# Tuning a minibinder against ribosomal protein eS24

The target was the small ribosomal subunit protein eS24 from Euryarchaeota.

Target sequence: MELEIINERDNPLFNRKELNVKIIHDGGTPKISEIRDKLSALKSFKMDSFVVRSIETGYGKAESIGKVFVYADPKNMMKIEQQYILKRNGLIEEKKEEN

Starting binder sequence: GGNEMYSKKEIERIRRAAFRAVDNMPLEEDDKRELRRFIDRHLKILERNSRKESIKKLREKMKESPVAFQAALLIMKAIKELEAQ

Here is the predicted structure of the unmutated complex.
Amino acid sequence: MELEIINERDNPLFNRKELNVKIIHDGGTPKISEIRDKLSALKSFKMDSFVVRSIETGYGKAESIGKVFVYADPKNMMKIEQQYILKRNGLIEEKKEEN
Amino acid sequence: GGNEMYSKKEIERIRRAAFRAVDNMPLEEDDKRELRRFIDRHLKILERNSRKESIKKLREKMKESPVAFQAALLIMKAIKELEAQ
Repeated sequence: MELEIINERDNPLFNRKELNVKIIHDGGTPKISEIRDKLSALKSFKMDSFVVRSIETGYGKAESIGKVFVYADPKNMMKIEQQYILKRNGLIEEKKEEN
Repeated sequence: GGNEMYSKKEIERIRRAAFRAVDNMPLEEDDKRELRRFIDRHLKILERNSRKESIKKLREKMKESPVAFQAALLIMKAIKELEAQ
């Protein structure tokens, strides 16, 4: 699997960088965990400082576009991102329900 | 004064005014949705505290992050509009 950052923009309202990443893959759409591992290795992102928000695959293509948000402060990311996104990225686990 | 709480009707008016302000901002729809979520989180302050204490807590929220600042600012602006009539 190969990754290429297509573009990025700064979002000062949320104090994060928003990336569109082209993902070139041999098979079906890669799992978020695989994309995270590759991004961390290639760009030296800390695993607790970014999320993969979405992956969109073109019909009939071995290419996908990933939307990746990179935060300067992991504490801000944990406050801003919704729980389901954090869970999909392996940054939190489901907790037992309180009584 | 300021020891009384905002009523449910007042909070809903504040919410609507703040959301109208978000609608008019030059932001992408996903950013507007996220900002509205922060506004709703901050509005719980008004549900749980007196008017005076709510303003104090909103000012504390303004120091946490840029999005928290903006959400609190829009709420306080809507409060001023409500109280000016």

All structures and binding effects described here were computed, not measured.

## The binder's helix 2

The first step combined p.Glu34Asp and p.Arg37Tyr in helix 2 with p.Lys80Ala in helix 4. The takeaway: predicted binding improved greatly, and the variant became the template for further swaps.

The starting design could not be placed reliably on the target, but this one could. Its Asp34 formed salt bridges with target Arg16 and Arg53 and lay against Phe14, while its Tyr37 rested on target Ile80 and Gln82. Binder Ala80 made no lasting contact. An acid beside arginines and a ring on a hydrophobic side chain both made chemical sense, though no single swap could be credited.

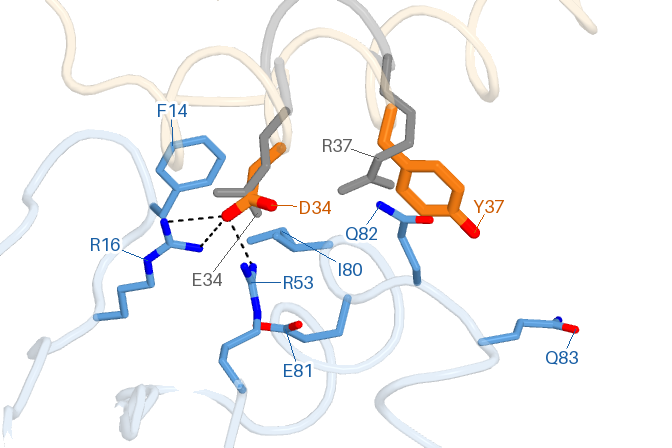
The swaps p.Glu34Asp and p.Arg37Tyr near target Phe14, Arg16, Arg53, Ile80 and Gln82, with old side chains gray, new ones orange and target residues blue. Dashes in these pictures mark polar contacts in a single prediction; the text goes by what most predictions agree on, which may be fewer bonds.

Next came p.Asp30Glu, also in helix 2. For this binder, it helped predicted binding and was carried forward.

The aspartate had paired with target Lys67. Glutamate, longer by one carbon, kept that salt bridge, reached target Arg53 too, and lay against Phe69. The extra reach probably explained the gain. Elsewhere, binder Arg41 gained a hydrogen bond to the target's Met78 backbone, and binder Lys61 drew near the like-charged target Lys79.

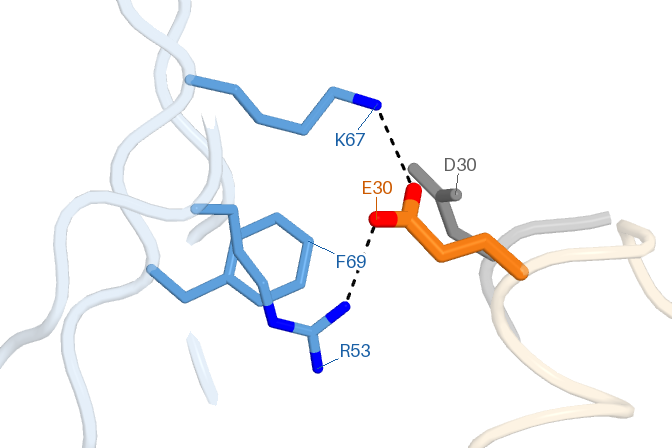
The swap p.Asp30Glu with target Arg53, Lys67 and Phe69.

Where p.Glu30Thr, p.Tyr37His, p.Phe38Leu and p.Ser65Gln were made together, modelled affinity fell steeply, so the template stayed.

Binder Thr30 still touched target Phe69 but had no charge to offer Arg53 or Lys67. Binder His37 lost target Ile80, whereas Leu38 kept the phenylalanine's partners and added Phe14. Binder Pro66 and Val67 also lost contacts with the target loop around Leu13. The missing salt bridges were a plausible cause among several.

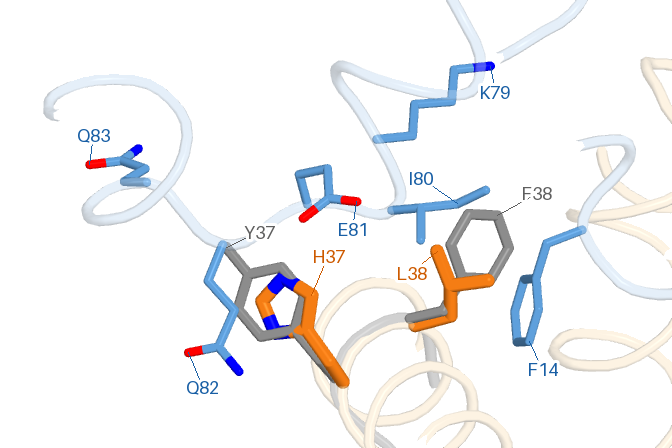
The swaps p.Tyr37His and p.Phe38Leu near target Phe14, Lys79, Ile80 and Gln82.

The following variant carried p.Glu28Thr, p.Arg33Leu and p.Tyr37Val. Its predicted engagement with the target faded sharply, and it was dropped.

No dependable binding position emerged. In the template, Glu28 only grazed target Arg9 and Arg33 had no regular partner. That made Tyr37 the likeliest loss, since a short valine might not span the distance to target Ile80 and Gln82.

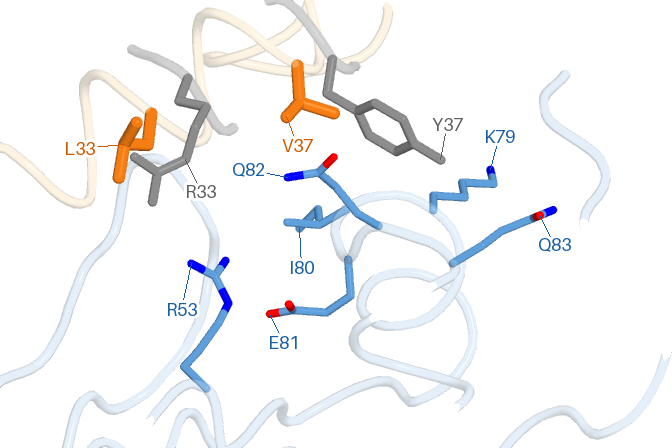
The swaps p.Tyr37Val and p.Arg33Leu near target Arg53, Ile80 and Gln82.

## The binder's helices 3 and 4

Swapping in p.Lys77Gln left predicted binding about as good as before, and the template was unchanged.

Neither side chain at this helix 4 position held on to the target. Binder Tyr37 lost its contact with target Ile80, and binder Arg41 its hydrogen bond to target Met78, which suggested that these particular contacts were dispensable.

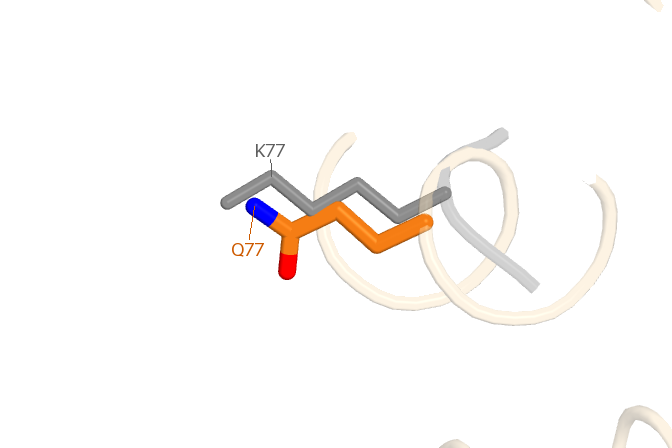
The swap p.Lys77Gln, with no target residue close enough to draw.

The combined effect of p.Leu27Val, p.Glu64His and p.Gln70Gly on computed binding was strongly detrimental, and none was kept.

In the binder loop before helix 2, the shorter Val27 no longer reached target Leu13. In helix 3, His64 merely brushed target Lys79, where glutamate had made a salt bridge. Binder Gly70 gave up a light touch on target Leu13, and Pro66 came away from target Leu13 and Asn15. Glycine also tends to loosen helices, so several causes were possible.

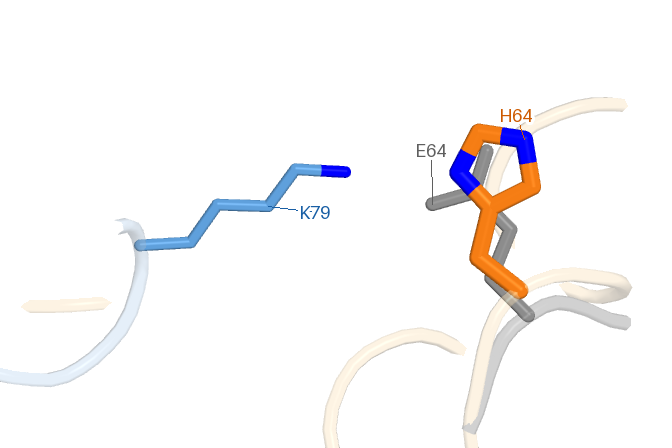
The swap p.Glu64His with target Lys79.

Then p.Ile75Val was tried alone. The takeaway: predicted binding deteriorated badly, and the template stood.

Neither residue at this helix 4 position had a stable target contact. Binder Glu30 slipped off target Phe69 and binder Arg41 lost its bond to target Met78, but the contacts did not really explain so large a drop.

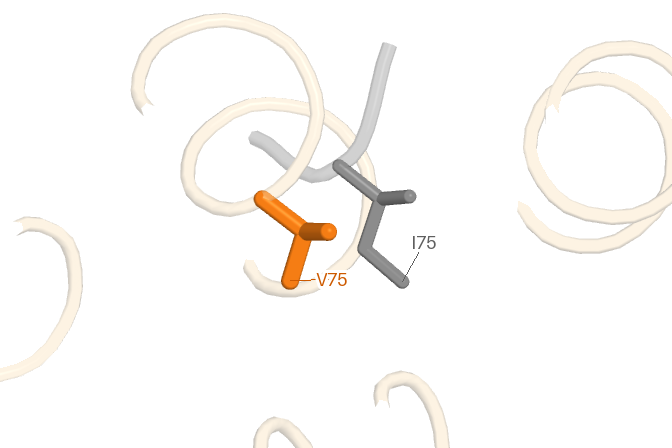
The swap p.Ile75Val, with no target residue within drawing range.

## Helix 2 and the loop leading into it

Another step joined p.Leu27Phe, p.Arg33Gln and p.Arg41Leu. For this binder, the trio severely hindered predicted binding and was discarded.

The model could not settle on a complex. Binder Arg41 had lain along target Lys79 and donated hydrogen bonds to the backbone of Met78 and Lys79, which a leucine side chain cannot do. Phenylalanine at binder position 27 may also have been too bulky beside target Leu13.

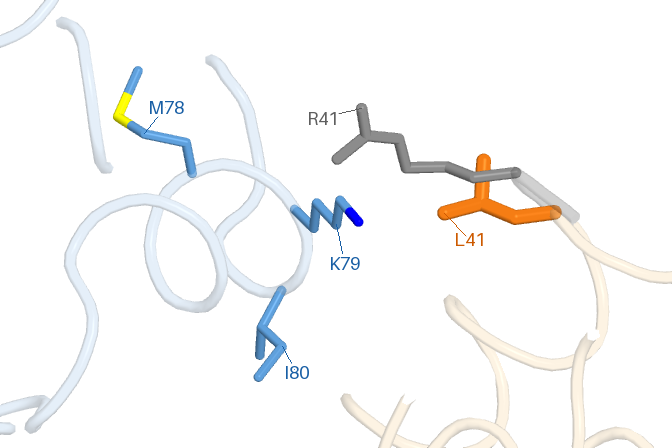
The swap p.Arg41Leu near target Met78, Lys79 and Ile80.

With p.Leu27Trp, p.Glu28Leu and p.Asp31Tyr in place, modelled affinity plunged, and the template was retained.

This variant had no trustworthy placement either. Binder Asp31 had formed salt bridges with target Arg9 and Arg16, hydrogen-bonded to Asn11 and nestled against Phe14, despite the like charge of nearby Glu18. Tyrosine removed that charge and added bulk, while tryptophan put a much larger group where leucine had met target Leu13.

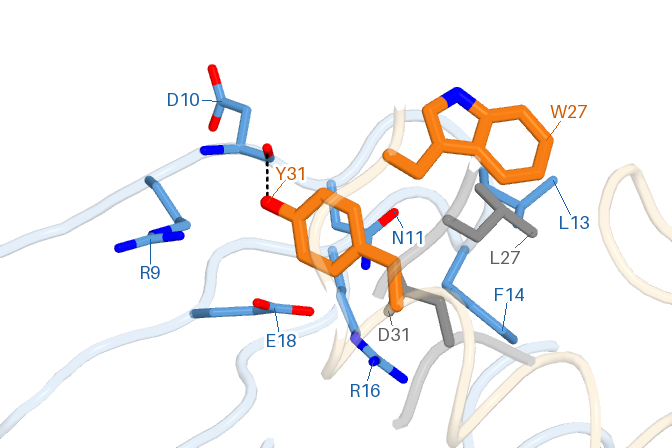
The swaps p.Asp31Tyr and p.Leu27Trp near target Arg9, Asn11, Leu13, Phe14 and Arg16.

The p.Glu28Arg, p.Leu35Phe and p.Tyr37Glu variant likely engaged the target far more weakly, and it was set aside.

Its position on the target was uncertain, so only the template offered clues. Binder Arg28 would have brought positive charge near target Arg9, Phe35 might have crowded target Phe14, and Glu37 replaced a ring with an acid beside the hydrophobic target Ile80.

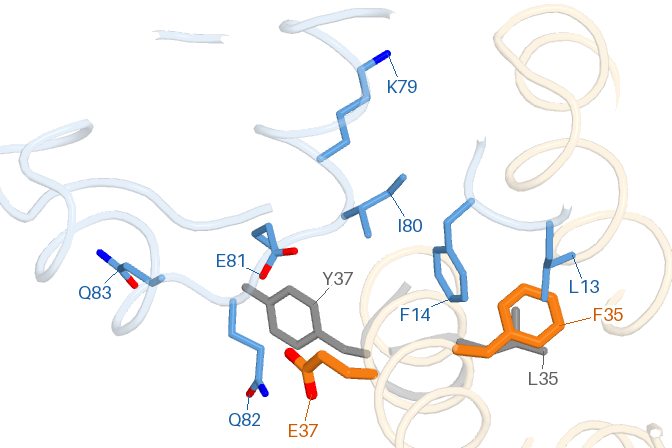
The swaps p.Tyr37Glu and p.Leu35Phe near target Phe14, Ile80 and Gln82.

Swapping in p.Asp31Tyr by itself left a much weaker predicted binder, which was not kept.

This swap alone was enough to leave the complex without a convincing arrangement. The site between target Arg9, Asn11 and Arg16 apparently suited a compact acid, although lost charge and added bulk could not be told apart.

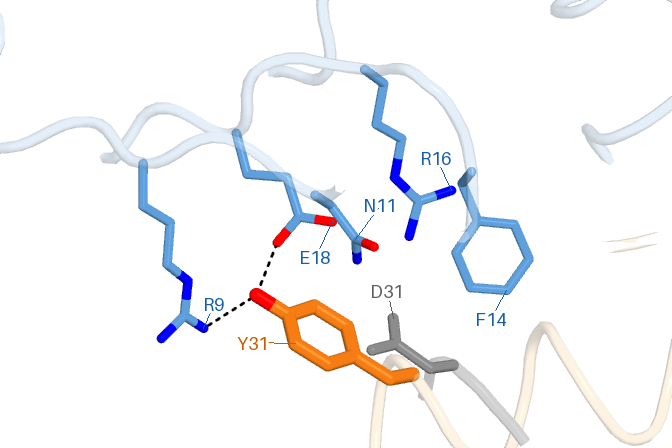
The swap p.Asp31Tyr with target Arg9, Asn11, Phe14, Arg16 and Glu18.

The effect of p.Leu27Phe, p.Asp34Pro, p.Tyr37His and p.Phe38Tyr on predicted binding was heavily unfavorable, so the template stayed.

Again, no reliable complex formed. Proline at binder position 34 was a natural suspect: it could not replace the salt bridges to target Arg16 and Arg53, and it tends to kink helices. The other swaps may have contributed.

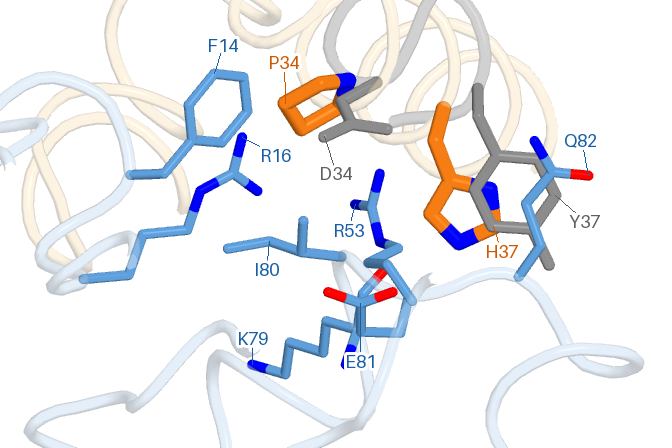
The swaps p.Asp34Pro and p.Tyr37His, laid onto the template's pose, near target Arg16, Arg53, Ile80 and Gln82.

## Positions in and around the binding face

The next step brought together p.Arg33Ala, p.Ala72Ser and p.Ile75Val. The takeaway: predicted binding improved, and this became the template.

None of these binder positions had a steady partner on the target before or after, and binder Tyr37 lost its contact with target Ile80, so the contacts left the gain unexplained. Notably, p.Ile75Val had been very costly alone. Its effect seemed to depend on the accompanying swaps.

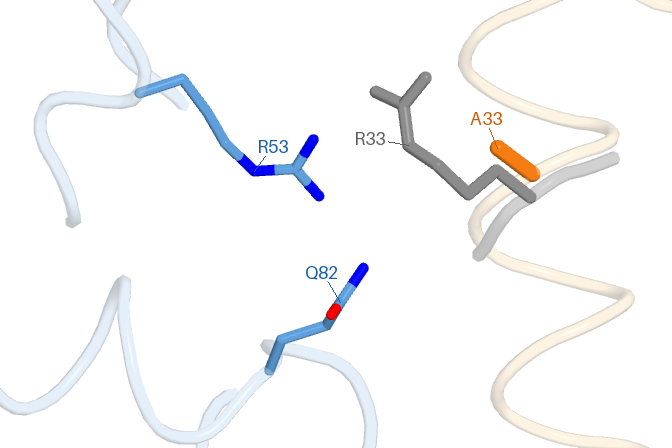
The swap p.Arg33Ala near target Arg53 and Gln82.

For this binder, the set p.Glu28Ser, p.Asp31Ser, p.Glu64Tyr and p.Gln70Thr greatly hindered modelled binding and was dropped.

Binder Ser31 hydrogen-bonded to target Asn11, Arg16 and Glu18, but the salt bridge to Arg16 was gone. Binder Tyr64 lost the pairing with target Lys79, and binder Glu30 its pairing with target Arg53, while binder Thr70 stayed against target Leu13. Neutral hydrogen bonds apparently could not make up for the lost charge pairs.

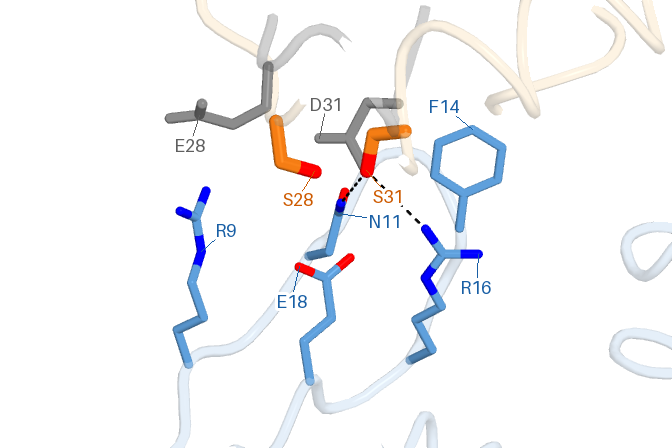
The swaps p.Asp31Ser and p.Glu28Ser near target Arg9, Asn11, Arg16 and Glu18.

Where p.Gly2Ile, p.Glu28Ser, p.Phe38Val and p.Arg51Lys were made, predicted affinity climbed, and all were carried forward.

Binder Val38 kept the contact with target Ile80 but gave up Lys79, and neighboring Tyr37 returned to target Ile80. The smaller residue may have let helix 2 settle better, though this was not tested separately. Binder Ile2, Ser28 and Lys51 made no persistent contacts. Serine at 28 was evidently tolerable, which pointed to the other swaps for the previous step's loss.

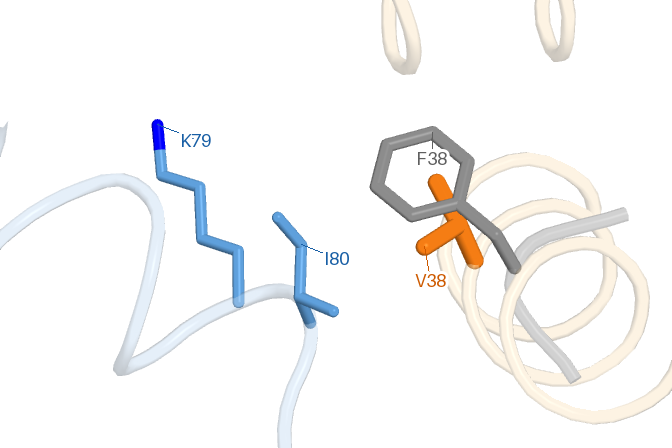
The swap p.Phe38Val with target Lys79 and Ile80.

## Helix 2 beside target Phe14 and Ile80

The p.Leu35Ile, p.Tyr37His and p.Arg48Leu variant's engagement with the target likely remained about steady, so the template was kept.

Binder His37 lay on target Ile80 and Gln82 much as tyrosine had, and hydrogen-bonded to the Glu81 backbone. Binder Ile35 skimmed target Phe14 like the leucine before it, position 48 stayed out of contact, and Arg41 lost its hydrogen bond to target Lys79. Histidine could therefore serve at 37 in this setting, despite appearing in earlier losing combinations.

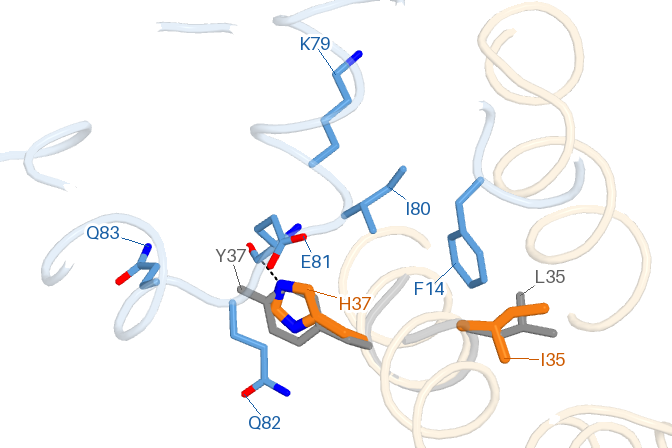
The swaps p.Tyr37His and p.Leu35Ile near target Phe14, Ile80, Glu81 and Gln82.

Swapping in p.Asp34Gln left a weaker predicted binder, and it was not adopted.

Glutamine stayed against target Phe14, reached Ile80, and hydrogen-bonded to Arg16 and Glu81. But it lost the salt bridges to target Arg16 and Arg53, and binder Arg41 let go of the target's Lys79 backbone. The negative charge was probably worth more than the new contacts.

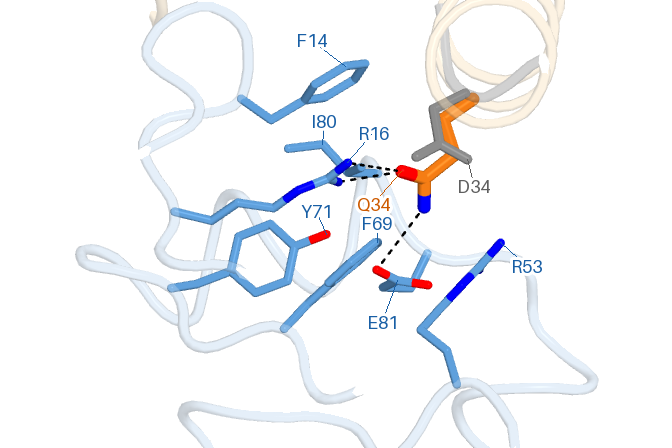
The swap p.Asp34Gln with target Phe14, Arg16, Arg53, Ile80 and Glu81.

## The whole interface

The best design was the template that came from adding p.Gly2Ile, p.Glu28Ser, p.Phe38Val and p.Arg51Lys. It had a confidently modelled interface and far better predicted binding than the start.

Best design: GINEMYSKKEIERIRRAAFRAVDNMPLSEEDKADLRYVIDRHLKILERNSKKESIKKLREKMKESPVAFQASLLVMKAIAELEAQ

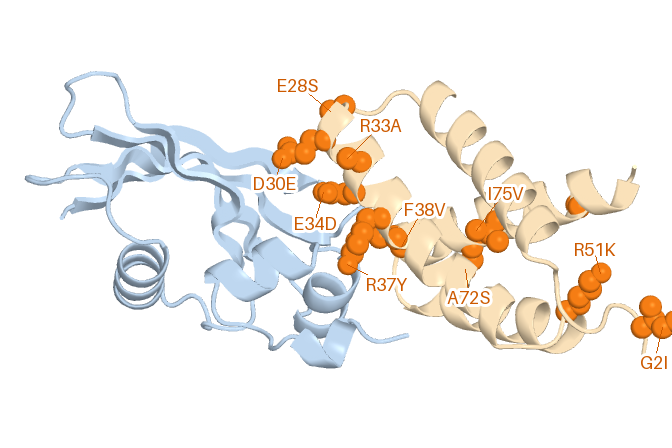
The final complex, with the target pale blue, the binder pale orange and side chains that differ from the start as orange spheres.

Above all, the predictions favored a row of acids on binder helix 2 facing the target's basic strands. Glu30 had the length to reach target Arg53 and Lys67, Asp31 paired with target Arg9 and Arg16, and Asp34 with target Arg16 and Arg53. Single swaps supported each of these choices.

They also favored hydrophobic contact around those charges, though this evidence came from combined swaps and modelled contacts. Binder Leu27, Pro66 and Val67 covered target Leu13, with Val67 adding a backbone hydrogen bond. A ring at binder position 37, tyrosine or histidine, and a hydrophobic residue at 38, where valine sufficed, met target Ile80. Binder Arg41 held the backbone of target Lys79, and Glu64 paired with its charge.

The predictions argued against neutralizing the acids, especially with tyrosine at binder position 31, and, less conclusively, against proline in helix 2, resizing Leu27 or removing the ring at 37. They also favored checking even distant swaps in context, since valine at binder position 75 was costly alone yet part of the best design.